Target: the protease stability complex PrcB-like protein from Thermoactinomycetaceae, possibly a single domain of it.

Target sequence: MEGDHKGERFLYRVLSVKEQKKLPKSLKTWLESIRAERGVHQYRHRGVLYLVIAAGMKPNPGHSLELTRVKKEGGTVELSIREKVPGAGRMHPQVISYPCLVIRVKGAVPRVVHAGTGKAFAKGGGSA

Starting minibinder sequence: SKELKEIYDAALDALNQFYQKGSRYIYDKIEDDELADKLAEELERKAEKILDILYDIYQFLKKQQ

Modelled complex:
Amino acid sequence: MEGDHKGERFLYRVLSVKEQKKLPKSLKTWLESIRAERGVHQYRHRGVLYLVIAAGMKPNPGHSLELTRVKKEGGTVELSIREKVPGAGRMHPQVISYPCLVIRVKGAVPRVVHAGTGKAFAKGGGSA
Amino acid sequence: SKELKEIYDAALDALNQFYQKGSRYIYDKIEDDELADKLAEELERKAEKILDILYDIYQFLKKQQ
Repeated sequence: MEGDHKGERFLYRVLSVKEQKKLPKSLKTWLESIRAERGVHQYRHRGVLYLVIAAGMKPNPGHSLELTRVKKEGGTVELSIREKVPGAGRMHPQVISYPCLVIRVKGAVPRVVHAGTGKAFAKGGGSA
Repeated sequence: SKELKEIYDAALDALNQFYQKGSRYIYDKIEDDELADKLAEELERKAEKILDILYDIYQFLKKQQ
């Protein structure tokens, strides 16, 4: 039986690009299918939660996401995400990008918020 | 208490940092991808065991209040 005290037990790892290439094919296929949709997406594989934070489709590769803080308060774990945009006046290739963070999680499912504001990061939705 | 929770939270954060850096160390040092994957899985299992122990100690101390 899962309970609220799972927030006091938490392991996480932000996967590098190299580690992402080694993921199961089913997960990589799923990742390709959701990364254009802005939000927080979840995929469970063999008892492991993969949390994918997608910025959505961007017009150039100058966009990125950064995990700036992991905070534990009571039974809740919170991930703070900063969305970085290209600097004004900088020239970037006109190549569409899909910035993501992929986080392997065991234990509590964290809340994902915008750094600075603390507002919940938009959830990934299949319906629009 | 607040002090005990802060001690536990610090220990948990340290475990997570060690786990993440340990995984990076494995992939930096082990050229065989299949072996690196197996070792990273073993590291994760060990991190989970340590987490269980930390939580048990935290619960034990919490009951003494």

All structures and binding effects described here were computed, not measured.

## Trial 1

Asp37Lys, Ala40Leu, Leu51Phe and Lys62Asn, all in the binder's second helix, were predicted to diminish binding relative to the starting design, which remained the reference for comparison. Leu51 had rested against target Arg9, while the other positions made little or no contact. Phenylalanine may have been too bulky there, but the variant had no reliable pose in which to check this.

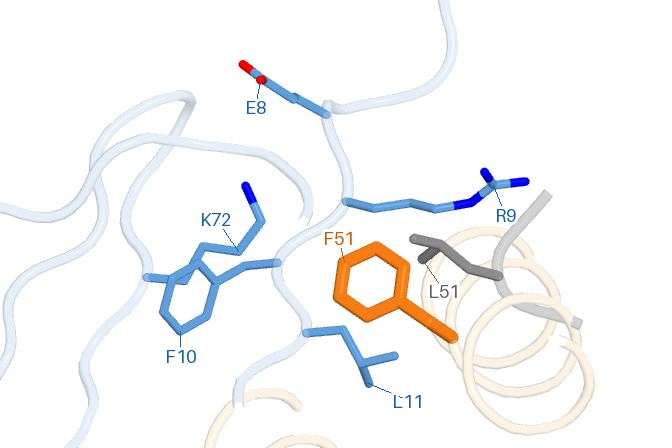
Leu51Phe near target Arg9 and Leu11, with the old side chain gray, the new one orange and target residues blue. Throughout, dashed lines are the polar contacts of just the one model drawn; the text goes by what most predictions agree on, which may be fewer bonds.

## Trial 2

With Leu12Thr, Asp28Glu, Ala36Pro and Leu51Met, computed binding went up, and this design became the reference. In the first helix, Thr12 replaced leucine's packing on target Lys72 with a hydrogen bond, a sensible match for a charged side chain. Flexible Met51 kept the contact with target Arg9 and also reached Leu11. Glu28 only grazed target Lys18, and Pro36 made no lasting contact. No single change could be credited.

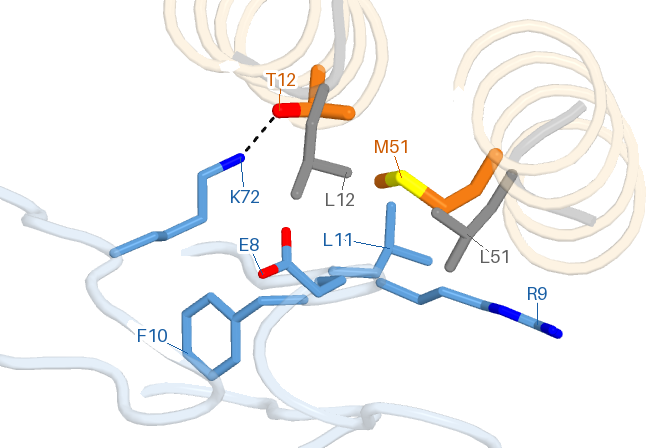
Leu51Met and Leu12Thr with target Arg9, Leu11 and Lys72.

## Trial 3

Lys5Arg and Arg24Ile, both in the first helix, gave a predicted loss and were dropped. Lys5 had hydrogen-bonded to the backbone of target Lys72, whereas Arg5 formed a salt bridge with target Glu8. Ile24 kept none of arginine's contacts with target Val14, Ser16 and Glu19, and binder Tyr8 left target Glu8. The new salt bridge apparently did not compensate.

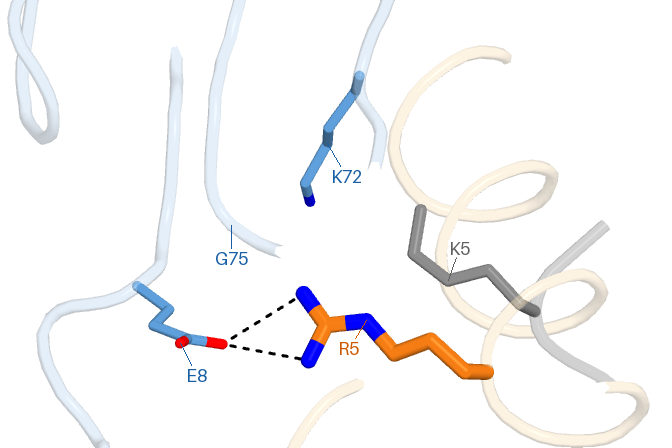
Lys5Arg beside target Glu8 and Lys72.

## Trial 4

Tyr8Trp, Tyr19Pro, Ser23Thr and Glu28Ile made the binder far less likely to bind, by the model, and were rejected. No dependable pose emerged. Tyr19 had lain across the target strand at Leu11, Tyr12 and Arg13, hydrogen-bonding to Arg13. Proline removes that ring and disrupts a helix, making it the likeliest cause. The contacts of Tyr8 with target Glu8, and of Ser23 with target Arg13 and Glu19, were also at stake.

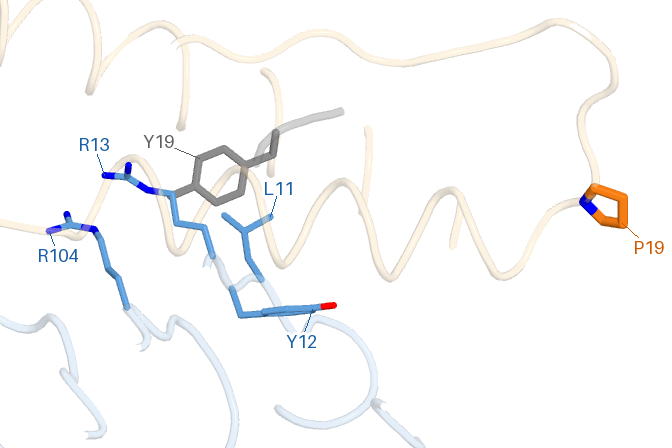
Tyr19Pro, overlaid on the reference pose, near target Leu11, Tyr12 and Arg13.

## Trial 5

Computed binding fell sharply with Asn16Asp, Gln20Asp and Asp52Asn, so the reference stood. Asn16 had hydrogen-bonded to the backbone of target Phe10 and Tyr12, but Asp16 only leaned on Tyr12. An amide can both donate and accept hydrogen bonds along a strand edge, while a carboxylate can only accept. Asp20 preserved glutamine's contacts with target Arg13 and Val14. Asn52 reduced a salt bridge with target Arg9 to a hydrogen bond. Positions 16 and 52 were thus the stronger suspects.

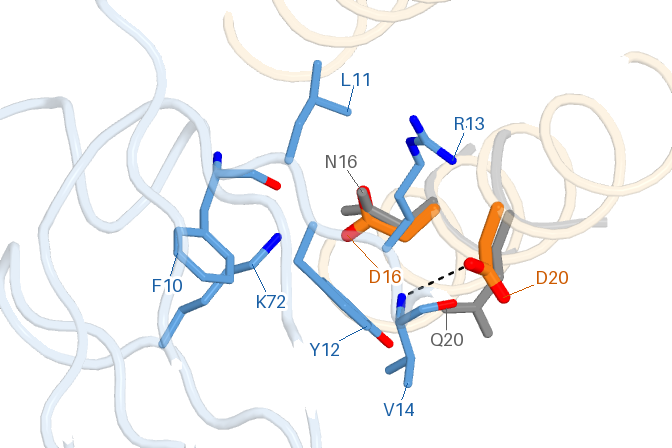
Asn16Asp and Gln20Asp along target Phe10 to Val14.

## Trial 6

Lys5Asn, Asp33Asn, Glu48Asn and Lys62Glu brought a large predicted loss and were discarded. Glu48, in the second helix, had packed against target Lys106 and paired with its charge. The shorter Asn48 scarcely reached target Lys106 or Leu11, suggesting that this site needed more side chain. Hydrogen bonds from position 5 to target Lys72 and from loop position 33 to target Lys22 also disappeared. Position 62 stayed out of contact.

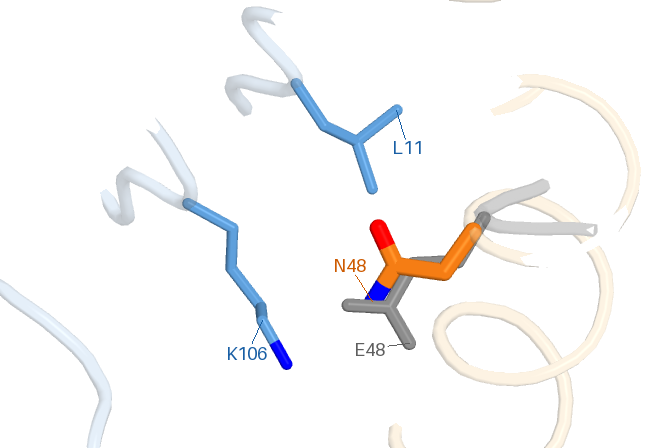
Glu48Asn facing target Leu11 and Lys106.

## Trial 7

Tyr19Asp and Asp52Glu were predicted to diminish binding greatly and were not kept. The complex could not be placed with confidence. Glu52 retained the charge that had paired with target Arg9, though on a longer side chain. Asp19 was the more drastic change, since a small acid could hardly replace an aromatic ring over target Leu11 and Tyr12.

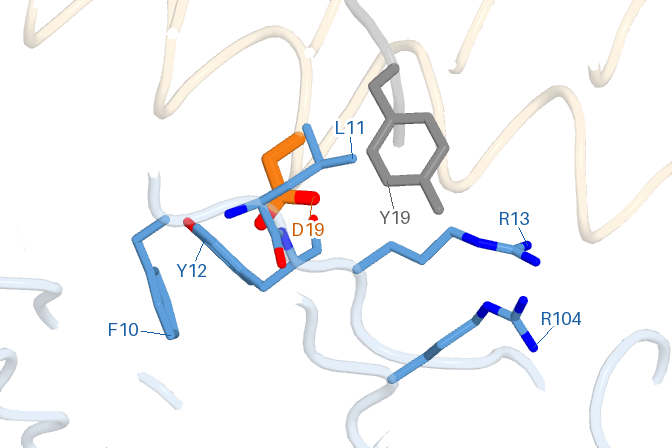
Tyr19Asp, superimposed on the reference pose, beside target Leu11, Tyr12 and Arg13.

## Trial 8

After Ser23Lys, Glu44Leu and Lys62Ser, computed binding went down steeply, and the variant, which lacked a credible pose, was set aside. Glu44 had formed salt bridges with target Arg104 and Lys106, which leucine cannot do. Lys23 would put a long, positive side chain where a small serine had bonded to target Arg13. Either could explain the loss, whereas Lys62 had made no lasting contact.

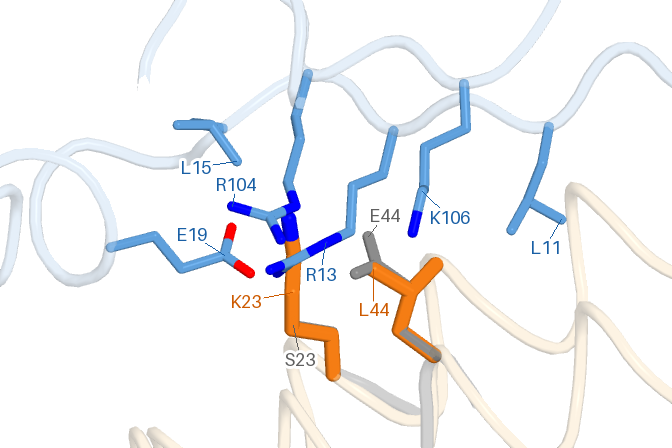
Glu44Leu and Ser23Lys, laid onto the reference pose, with target Arg13, Glu19, Arg104 and Lys106.

## Trial 9

Lys5Arg, Asp13Phe, Arg24Ala and Glu44Asp produced a large predicted loss, leaving the reference unchanged. Asp44 still paired with target Arg104 but no longer with Lys106, so reach seemed to matter as well as charge. Arg5 again traded its backbone bond for target Glu8 and sat near the like charge of target Lys72. Phe13 and Ala24 made no lasting contacts, and binder Asp9 lost its salt bridge to that lysine.

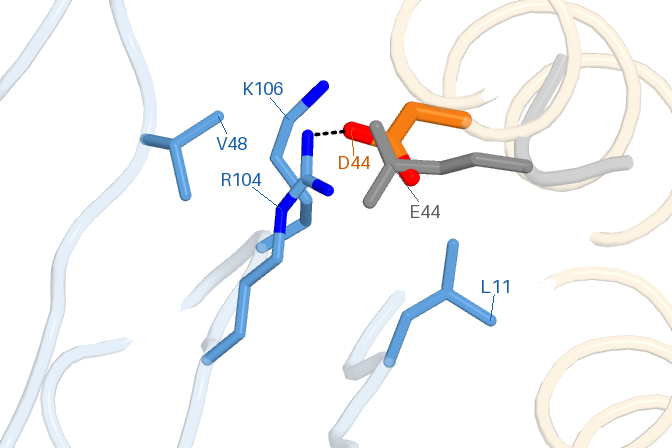
Glu44Asp near target Arg104 and Lys106.

## Trial 10

Arg24Asp, Glu42Arg and Glu48Leu were predicted to boost binding and were carried into the new reference. Leu48 gave up the salt bridge with target Lys106 but packed against Arg9, Leu11 and Lys106 on the target. Leucine plausibly suited the patch formed by Leu11 and the hydrocarbon stems of its basic neighbours. Binder Glu28 and Glu44 gained salt bridges with target Lys18 and Arg13, respectively. Asp24 only brushed the target and Arg42 stayed clear, so the contacts of Arg24 appeared dispensable in this combination.

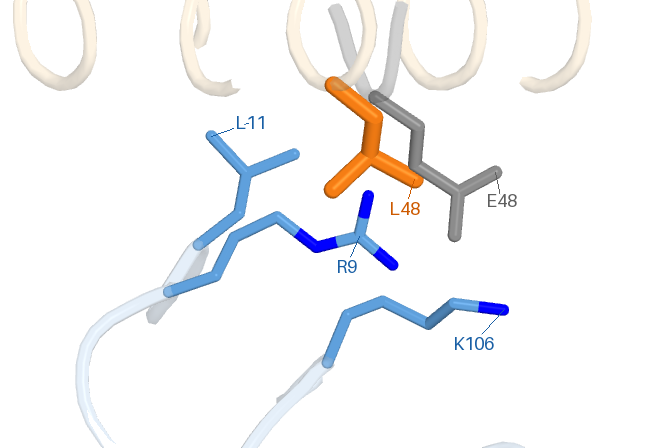
Glu48Leu among target Arg9, Leu11 and Lys106.

## Trial 11

Tyr19Trp, Tyr27Asn, Pro36Glu and Lys63Ile left the binder much less likely to bind, by the model, and none was retained. Trp19 covered the same target residues as tyrosine but lost the hydrogen bond to Arg13. Asn27 exchanged packing on the target helix at Glu19 and Lys22 for a backbone hydrogen bond with Lys18. Ile63 lost contact with target Met1. Glu36 gained salt bridges with target Lys18 and Lys22, but those made by Glu28 and by Glu44 with target Arg13 vanished. The new charge pairs apparently could not offset these losses.

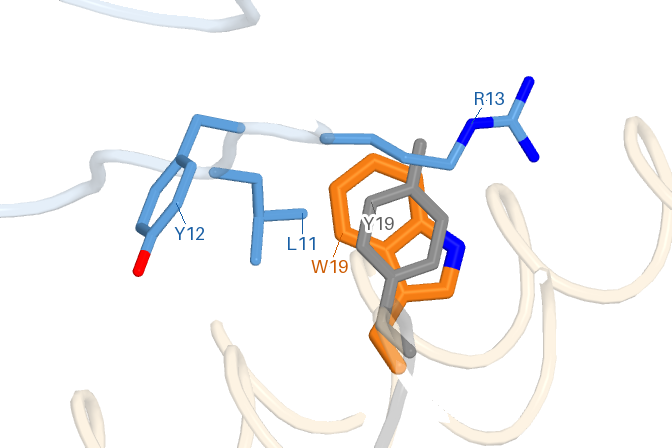
Tyr19Trp against target Leu11, Tyr12 and Arg13.

## Trial 12

A large predicted loss followed Tyr19Lys and Asp37Tyr, and both were dropped. No trustworthy pose was found. Asp37 had hardly touched target Lys22, so suspicion fell on Lys19, which removed the ring and would bring a positive charge near target Arg13.

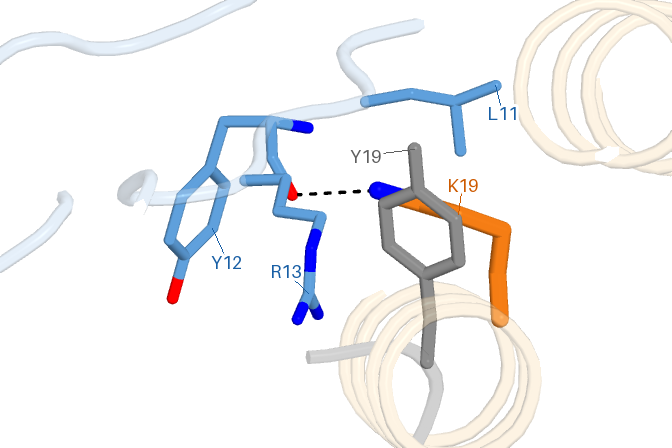
Tyr19Lys beside target Leu11, Tyr12 and Arg13.

## Trial 13

With Ser23Thr, Glu44Gln, Ala47Ser and Leu48Phe, computed binding went far down, and the reference held. The binder shifted on the target. Neutral Gln44 lost the salt bridges with target Arg13 and Arg104, bonding instead to the backbone of Val105. Thr23 and Tyr19 no longer hydrogen-bonded to target Arg13, while Ser47 still touched target Leu11. Phe48 extended its packing to target Gly107, but its bulk may have contributed to the shift.

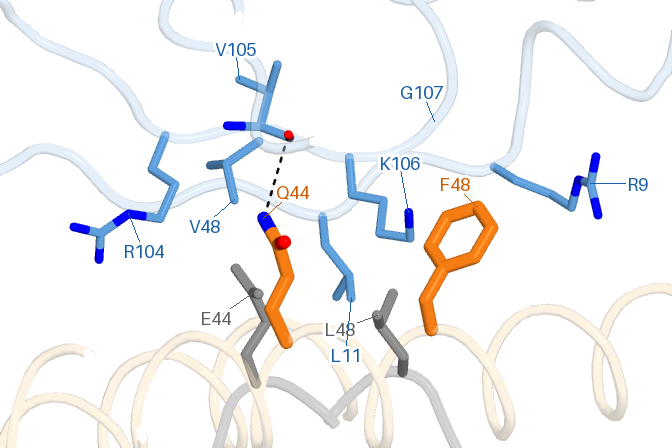
Leu48Phe and Glu44Gln near target Leu11, Arg104, Val105 and Lys106.

## Trial 14

Asp24Tyr, Leu48Asp, Asp52Thr and Tyr58His were predicted to diminish binding severely and were rejected. The pose was too uncertain to read. Asp48 would place a short, charged group against target Leu11, and Thr52 could not maintain the salt bridge with target Arg9. These seemed likelier causes than positions 24 and 58, which had only skimmed the target.

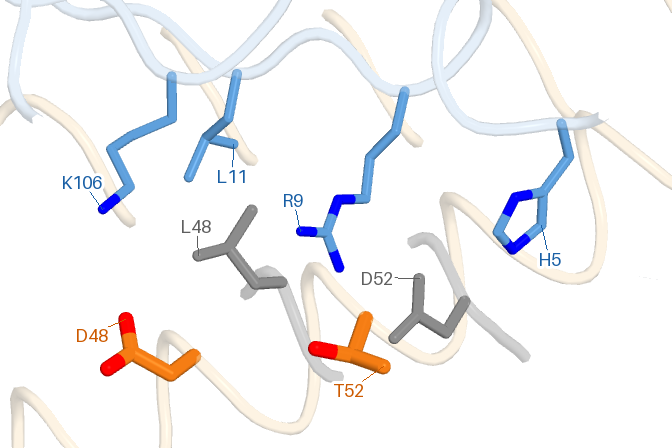
Leu48Asp and Asp52Thr, overlaid on the reference pose, with target Arg9, Leu11 and Lys106.

## Trial 15

Thr12Ile, Ser23Phe and Leu48Glu gave a large predicted loss and went no further. Glu48 restored the salt bridge with target Lys106 but lost the packing on Arg9 and Leu11, mirroring trial 10 and supporting leucine here. However, Ile12 and Phe23 also kept only packing where hydroxyls had hydrogen-bonded to target Lys72 and Arg13, so the loss may have been shared.

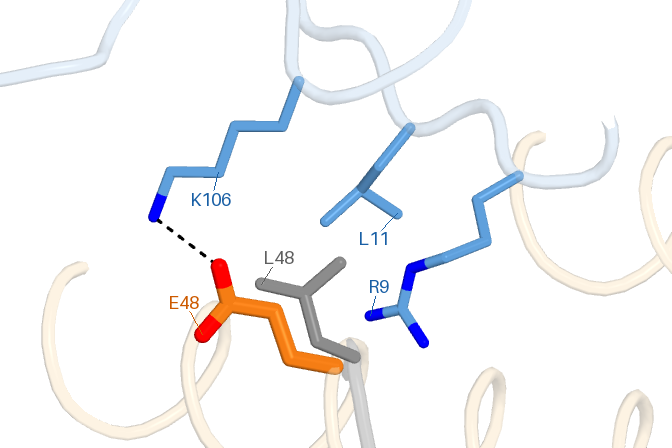
Leu48Glu among target Arg9, Leu11 and Lys106.

## Trial 16

Asp9Pro, Asp37Glu and Asp52Ser made binding far less likely, by the model, so the reference was kept. No convincing pose remained. Ser52 removed the charge that had paired with target Arg9. Asp9 and Asp37 had been marginal contacts, but proline at position 9 could have distorted the first helix.

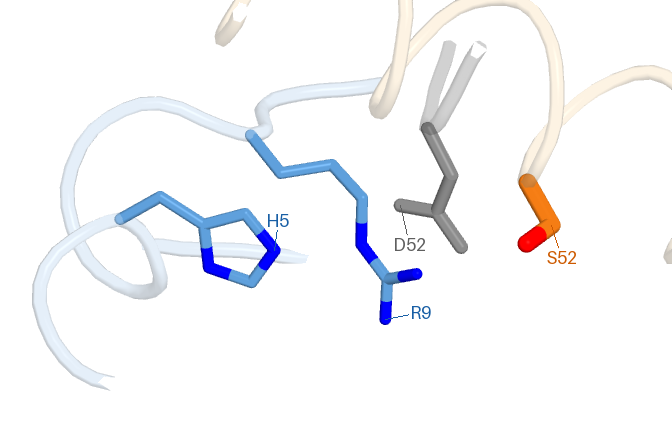
Asp52Ser, superimposed on the reference pose, near target His5 and Arg9.

## Trial 17

Tyr25Phe and Met51Val yielded a predicted gain, and both were kept. Position 25, in the first helix, had no lasting target contact before or after. Val51 packed on target Arg9 as methionine had, while binder Leu48 lost its contact with that arginine. The contacts did not explain the gain.

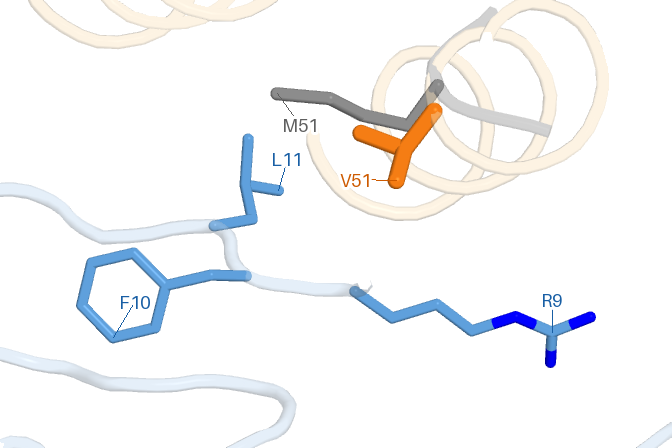
Met51Val beside target Arg9, Phe10 and Leu11.

## What the predictions favor

The design from trial 17 was the best overall, with a confidently modelled interface and computed binding far above the start. It carried Leu12Thr, Arg24Asp, Tyr25Phe, Asp28Glu, Ala36Pro, Glu42Arg, Glu48Leu and Leu51Val.

Final sequence: SKELKEIYDAATDALNQFYQKGSDFIYEKIEDDELPDKLAERLERKALKIVDILYDIYQFLKKQQ

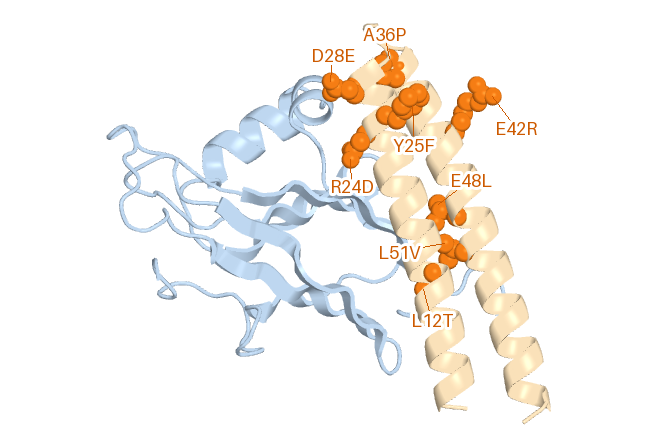
The final complex, with the target pale blue, the binder pale orange and side chains that differ from the start as orange spheres.

Changes always came in groups, so preferences at single positions remain inferences. Along the target strand from Leu11 to Val14, the predictions favor tyrosine at binder position 19, combining a ring for packing with a hydroxyl for target Arg13. Around it, they favor Asn16 and Gln20 for backbone hydrogen bonds and a small serine at 23. Target Leu11 and its neighbours appear to suit modest nonpolar side chains on the second helix: Ala47, Leu48 and Val51.

The surrounding positive charges call for well-placed polar partners. Binder Glu44 reaches target Arg13 and Arg104, Asp52 pairs with target Arg9, and Thr12 and Asp13 meet target Lys72, whose backbone bonds to binder Lys5. At one edge, binder Tyr27, Glu28 and Asp32 engage the target helix at Lys18, Glu19 and Lys22. At the other, binder Tyr55 holds target Glu8.

The predictions argue against replacing Tyr19, shortening or neutralizing Glu44, removing the charge at 52, placing polar residues at 48, enlarging 23, or putting proline within the first helix. They also give no reason to pursue salt bridges at the expense of nonpolar packing or backbone hydrogen bonds.